# Mutating a helical minibinder against the cystatin CPI-1

Target, the cysteine proteinase inhibitor CPI-1 from Filarioidea: MFYLIIWFSAFAIISKSFAREIRLGKLTNDNEDDEEIQEVAEKAMIQVNEKMKYDNLYKLVKVINARTQVVAGMKYYLTILTAPTTCRKNSGMSPANCAIDHSKPKKKVILEVWSAPWQNIFKVTMA

Starting binder, 88 residues: SKKESERIFKIKKAILLKVLKNYWLDSKKAGEPQYSPEVIESKVQMARNEAKKAGLSEEDQDDVEEQLKNIMLNMKAKYEEEQAAKNQ

Predicted complex (target, then binder):
């Protein structure tokens, strides 16, 4: 009896969370070309480069997967492919204007971005 | 269709963000967060009205209303949790 009750409760919680995620407008990979997603990913690269421990800038290659959620602003859950560039980190160059250094491996990065422009919030967390 | 669902999703998202911005501006003018049932209901109705103006169905208006209410209740709970921590 108790085992079944616990099982139903856990199953109901999982089902509710899944349903709530769908209703909150979850984005799929089919939306990775969305202008909003591309702009957020590109802007996030500033903080990605600040957090990475490499001497050269990395640039955005593509967004592999994106999911979003409305909270007190927007949360973006992004999987991105980045590539090292020939530009030094403190060169003052924009990563987007830098050539890819094909001699070094690309890196897949998983990000959470919280954006609420009216609060001056744009916070990137790397997984 | 997938295109129609995506269009409606983007409209709903824009509405929710517009109302949340409006709430934040009001709370800043008041000098404090305002989470009374009356304020929350006012913003929920604002969101529903925006959905109606955008031509969304009654079902989609209900969804926008529910989503904003849930968002604001979560914001309230977080605020109350933070205030309780300060009293310790």

The binder's first and third helices lay against a largely hydrophobic patch formed by target V70 through M74 and W118. Lysines on helix 1 paired with the target's acidic D30, D34 and E36. All structures and binding effects here were computed, and none was measured. Mutations always refer to the binder, and each trial was compared with the working design, the best one up to that point.

## Trial 1: L17W

L17, on helix 1, rested against target G73, M74 and W118. Tryptophan there ranked worse. The complex could not be modelled reliably, perhaps because the indole was too bulky for the space.

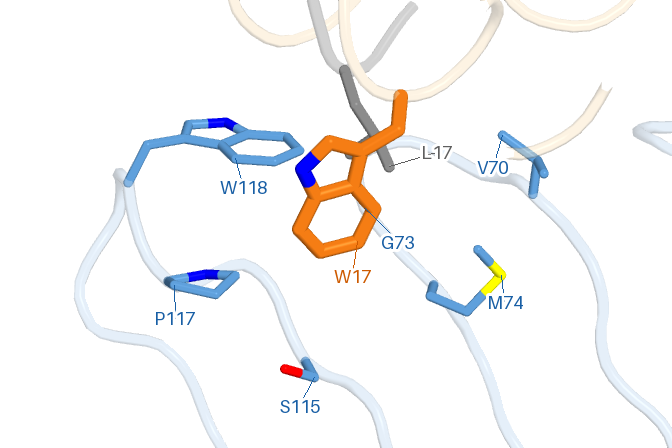
L17W near target G73, M74 and W118, with the old side chain gray, the new one orange and target residues blue. In every panel, a dashed line is a polar contact in that particular model; only those that persist from model to model count as bonds in the text.

## Trial 2: L17P

The same leucine, beside target G73, M74 and W118, became proline. This was predicted to weaken binding greatly. No dependable pose emerged; proline lacks a backbone NH and probably disrupted the helix as well as the packing.

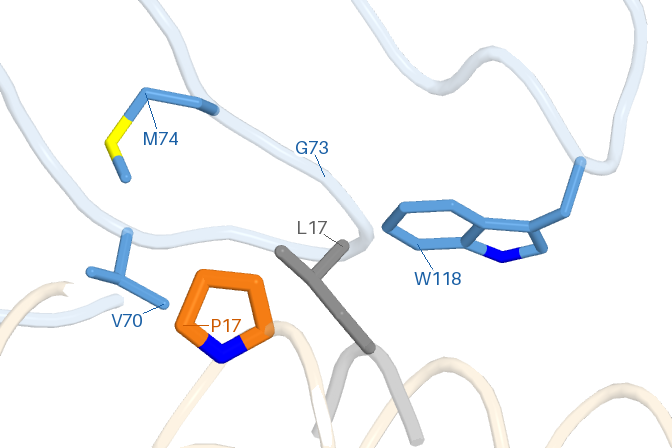
L17P with target V70, G73, M74 and W118.

## Trial 3: E6Q, K10E, K21M

On helix 1, E6 sat near target D34, K10 formed a salt bridge with it, and K21 leaned on target W118. The variant was inferior by the score. In a shifted pose, M21 still met W118 and Q6 removed one repulsion, but E10 created another with D34, a plausible cause of the loss.

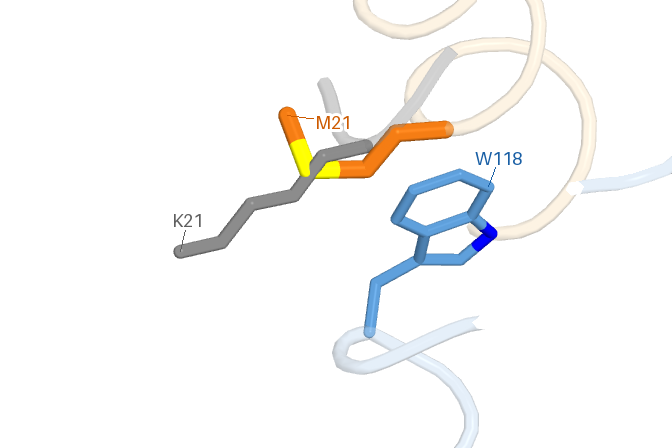
K21M beside target W118.

## Trial 4: Q67D

Q67, on helix 3, lay against target L24. Aspartate was expected to enhance affinity greatly, and this became the working design. D67 formed a salt bridge with target R23 and a hydrogen bond to the L24 backbone, which likely anchored the helix. Binder F9 also moved from target L27 to I22, L24 and D30.

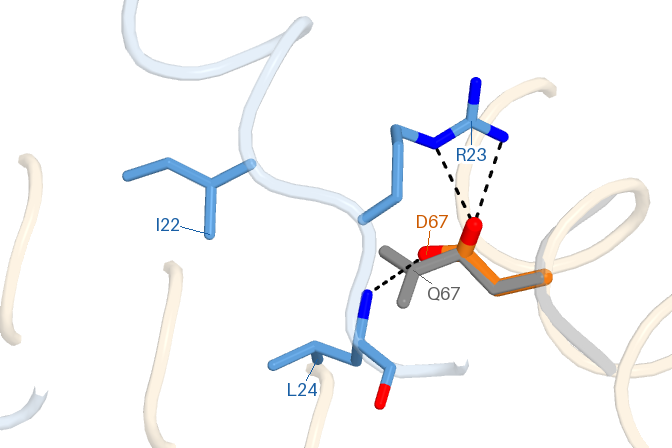
Q67D with target I22, R23 and L24, the old binder overlaid on the new pose.

## Trial 5: L20G, W24Y, D67Q

On helix 1, L20 grazed target V70, V71 and W118, while W24 covered W118 and Q119. Binder D67 held target R23 and L24. The combination ranked far worse and gave no trustworthy pose. A helix loosened by glycine, a smaller aromatic ring and a lost charge could each have contributed.

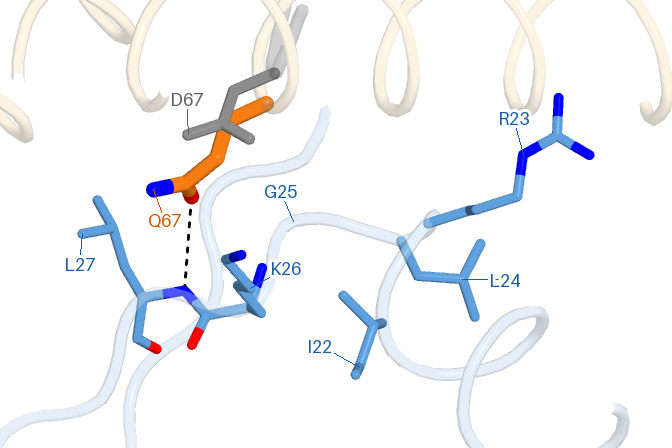
D67Q with target residues I22 through L27.

## Trial 6: K10Q

K10 was paired with target D34. Neutral glutamine was predicted to diminish binding sharply. Q10 made no lasting contact, the pose moved, and binder F9 slid back to target L27. Since this was a single mutation, it suggested that the salt bridge helped position helix 1.

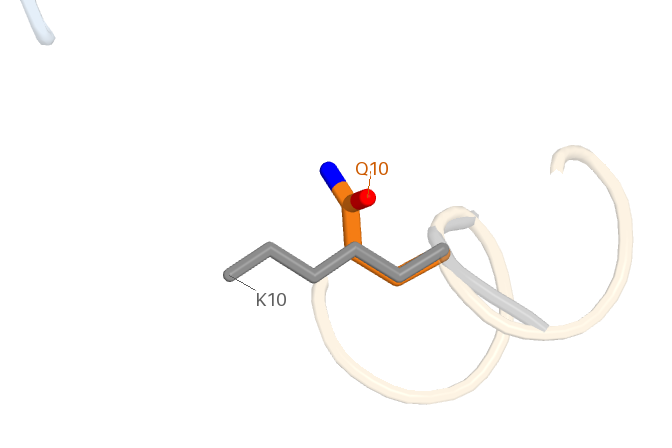
K10Q, the old binder overlaid on the new pose, with no target residue near enough to draw.

## Trial 7: F9S

F9 contacted target I22, L24 and D30. Serine ranked about the same and was not kept. S9 only brushed target T28, but the binder shifted, and its K13 traded the E36 salt bridge for hydrogen bonds to target T28 and T68. These may have offset the lost aromatic packing.

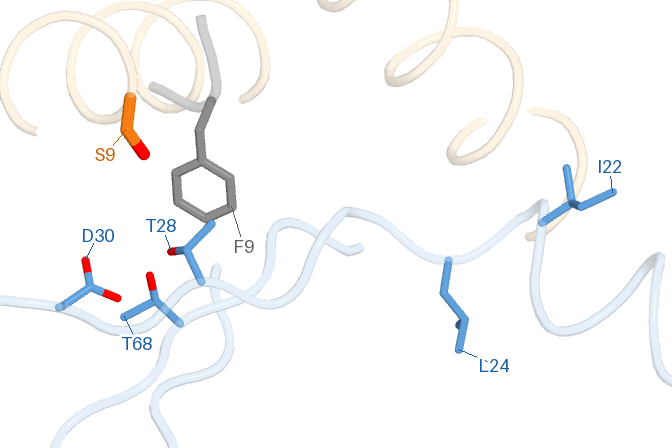
F9S among target I22, L24, T28, D30 and T68.

## Trial 8: L20W, D67N, I71V

L20 skirted the hydrophobic patch, D67 paired with target R23, and I71, on helix 3, sat against target G25, V70 and V71. The result was far inferior by the score. W20 reached target A72, W118 and Q119, but N67 lost the salt bridge and the new valine kept only target V71. The added contacts apparently could not cover the losses.

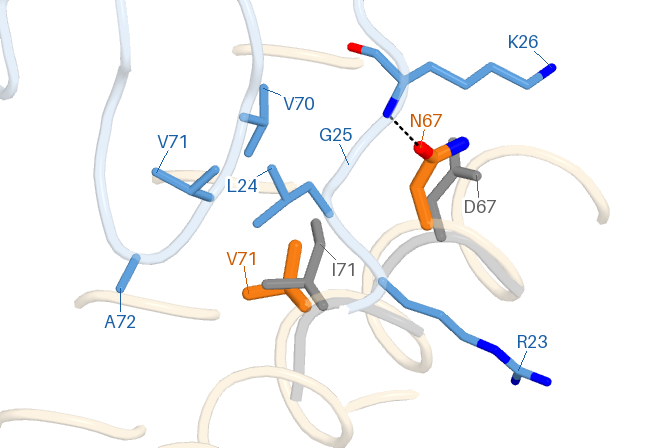
D67N and I71V with target R23 through K26 and V70 through A72.

## Trial 9: K13R, W24Y, D67Q

K13 bridged to target D30 and E36 and touched M74; W24 met target W118 and Q119; D67 held target R23 and L24. Together the mutations were expected to reduce affinity substantially. Y24 kept its partners in a shifted pose, but R13 lost D30 and Q67 lost R23, so the missing salt bridges were plausible causes.

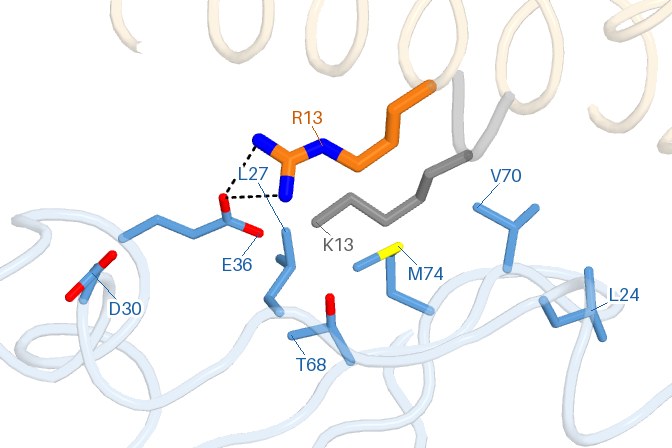
K13R near target D30, E36, V70 and M74.

## Trial 10: L16I, L20M, D63E

On helix 1, L16 contacted target L24 and V70, and L20 bordered the patch. D63, on helix 3, paired with target R20. These conservative changes ranked far worse. I16 lost V70, M20 met target A72, and E63 touched target R23 without a salt bridge. Side-chain shape and reach may have mattered, though no mutation was isolated.

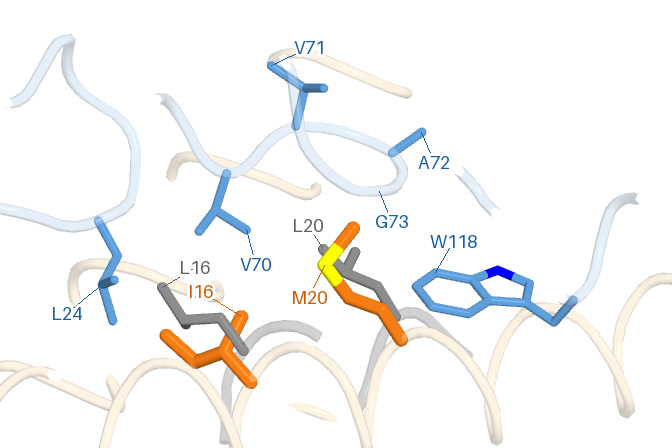
L20M and L16I with target L24, V70 through G73 and W118.

## Trial 11: L17V, E59L, I71V

L17 and I71 both pressed into the hydrophobic patch, and E59, on helix 3, touched target R20. Replacing all three was predicted to weaken binding severely. There was no reliable pose to inspect, but shortening two central side chains may have left the interface underfilled.

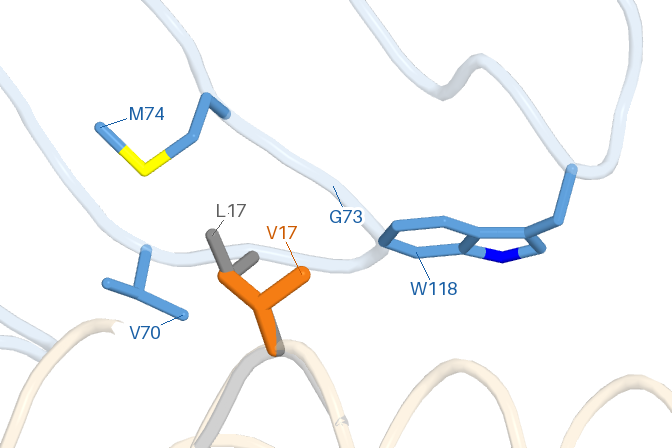
L17V overlaid on the earlier pose, with target V70, G73, M74 and W118.

## Trial 12: P37D

P37, on helix 2, had no regular contact with the target. Aspartate left predicted binding essentially unchanged and was not adopted. It found no partner either, as would be expected outside the interface.

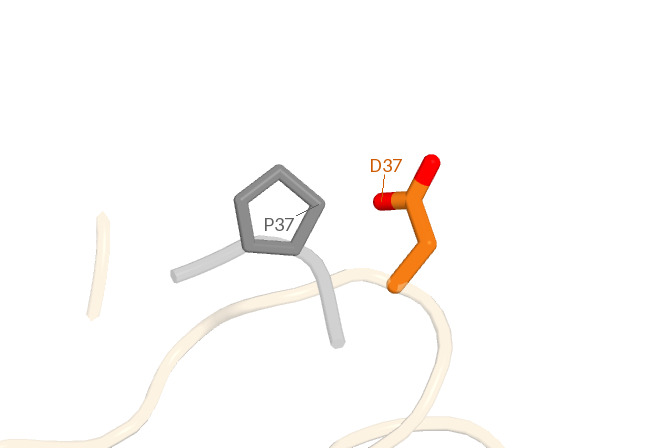
P37D, with no target residue close enough to show.

## Trial 13: E59D

E59 rested against target R20. The shorter acid was about level by the score, so the working design stayed. D59 gained a salt bridge with R20 and contact with target K16; the contacts did not explain why no benefit followed.

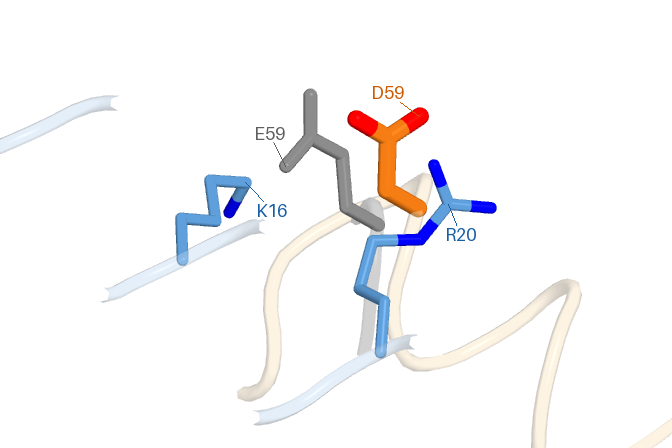
E59D with target K16 and R20.

## Trial 14: F9Y, W24K, E59R

F9 touched target I22, L24 and D30, W24 lay on target W118 and Q119, and E59 met target R20. The set was predicted to diminish binding greatly, and the binder could not be placed with confidence. Losing the ring beside W118 and putting a positive charge near R20 were both possible reasons.

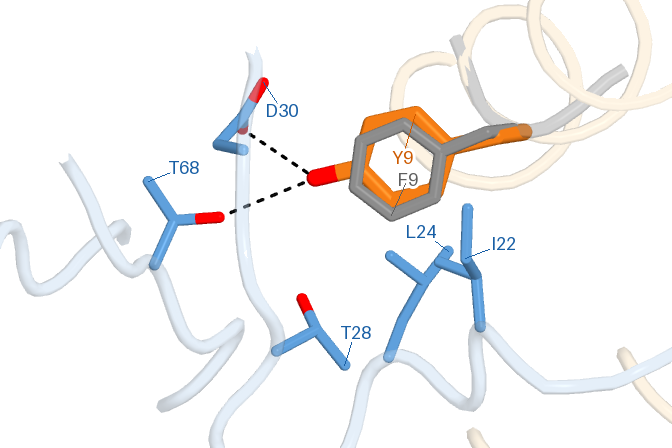
F9Y among target I22, L24, T28, D30 and T68.

## Trial 15: F9S, I15V, D67Q

F9 lay on target I22, L24 and D30, I15 on helix 1 had no consistent partner, and D67 held target R23 and L24. The trio was predicted to boost binding and became the working design.

In a shifted pose, Q67 lay against target K26 and hydrogen-bonded to its backbone. S9 grazed target T28, V15 stayed out of contact, and binder K13 bonded to target T28 and T68, as in trial 7. Serine may have allowed an arrangement that suited glutamine at 67, although a contribution from I15V could not be excluded.

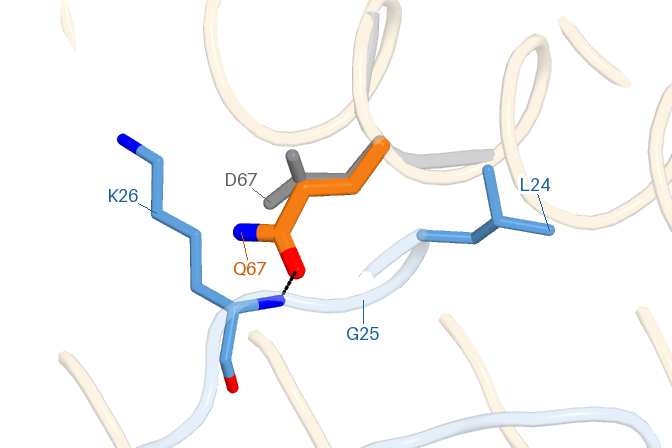
D67Q with target L24, G25 and K26, the old binder overlaid on the new pose.

## Trial 16: K13Q, L20V, N70M

K13 now linked target T28, T68 and D30 while lying across V70 and M74. L20 skimmed the patch, and N70 on helix 3 had no stable contact. The variant ranked far worse. V20 met target A72 and M70 found no partner, while Q13 lost T28 and D30 and binder L17 lost target W118. Either loss could have mattered.

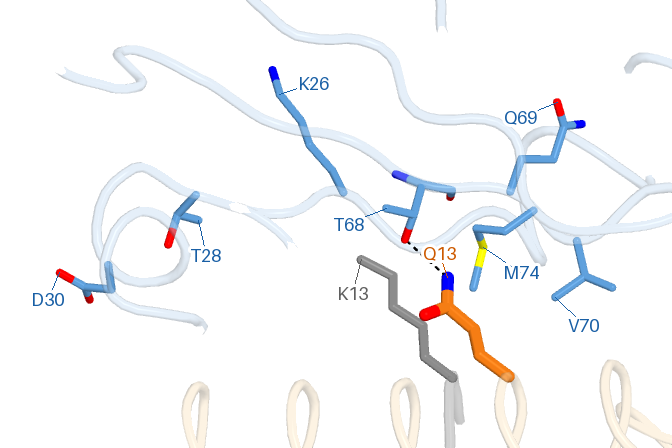
K13Q near target T28, D30, T68, V70 and M74.

## Trial 17: Q67I, I71L, E81I

On helix 3, Q67 bonded to target K26, I71 contacted target G25, V70 and V71, and E81 paired with target R20. The mutations were expected to reduce affinity markedly. L71 kept both valines and traded G25 for target L24. Neither new isoleucine could replace the polar interaction it removed, which probably contributed.

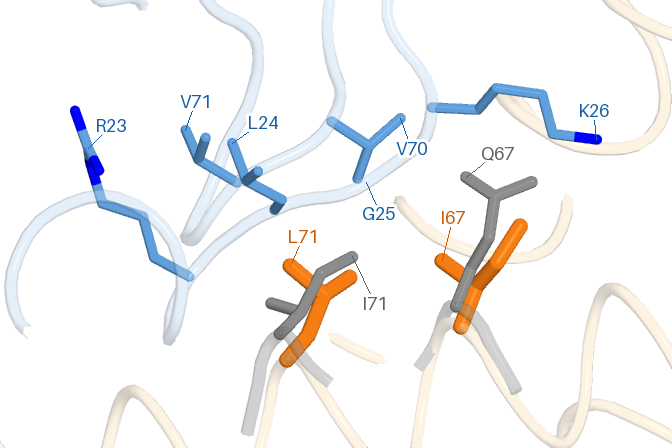
I71L and Q67I with target R23 through K26, V70 and V71.

## Trial 18: L20M

L20 made only glancing contact with target V70, V71, G73 and W118. Methionine was inferior by the score. Its contacts were similarly light, with target A72 replacing G73, and offered no clear explanation.

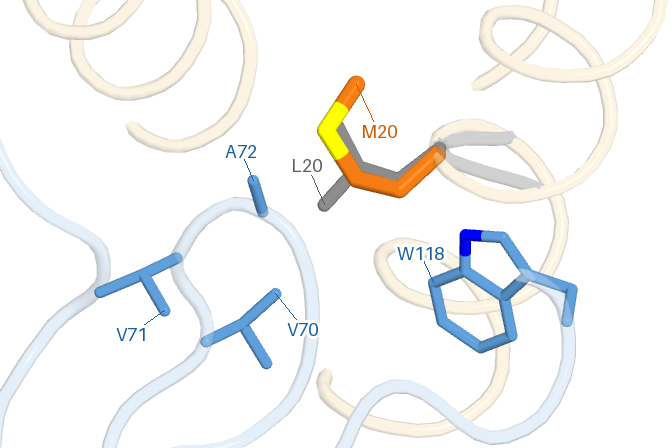
L20M with target V70, V71, A72 and W118, the old binder overlaid on the new pose.

## The final design and what the predictions favored

The best design came from trial 15 and ranked far better than the start, with a confidently modelled interface. Because position 67 had returned to glutamine, its net mutations were F9S and I15V.

Final binder: SKKESERISKIKKAVLLKVLKNYWLDSKKAGEPQYSPEVIESKVQMARNEAKKAGLSEEDQDDVEEQLKNIMLNMKAKYEEEQAAKNQ

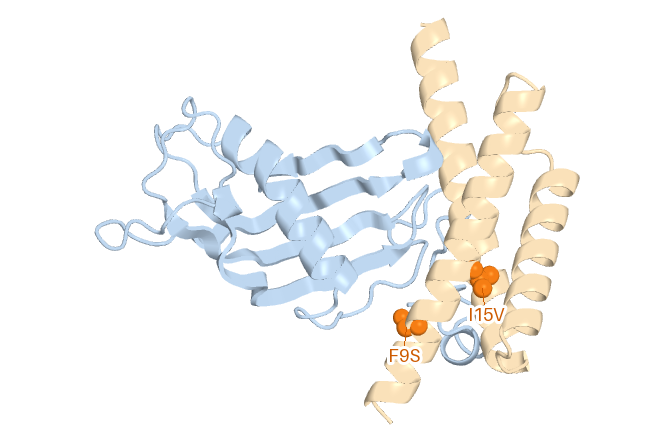
The final complex, with the target pale blue, the binder pale orange and side chains changed from the start as orange spheres.

The predictions favored a hydrophobic center, with binder L16, L17, I71 and M75 against target V70 through M74, and binder L17, K21 and W24 around target W118. Leucine was preferred to tryptophan or proline at 17, and to methionine at 20. Support for L16, W24 and I71 was less direct, because they changed only alongside other residues.

Around that center, the models favored complementary charges: binder K10 with target D34, binder K13 with target D30, and binder D63 and E81 with target K26 and R20, respectively. Position 67 did best with a polar side chain that reached the target backbone, aspartate in one pose and glutamine in the other. Position 9 did not need an aromatic ring.

By these predictions, the changes to avoid were removing the positive charge at 10, crowding or kinking helix 1 at 17, and giving up polar contacts without gaining replacements.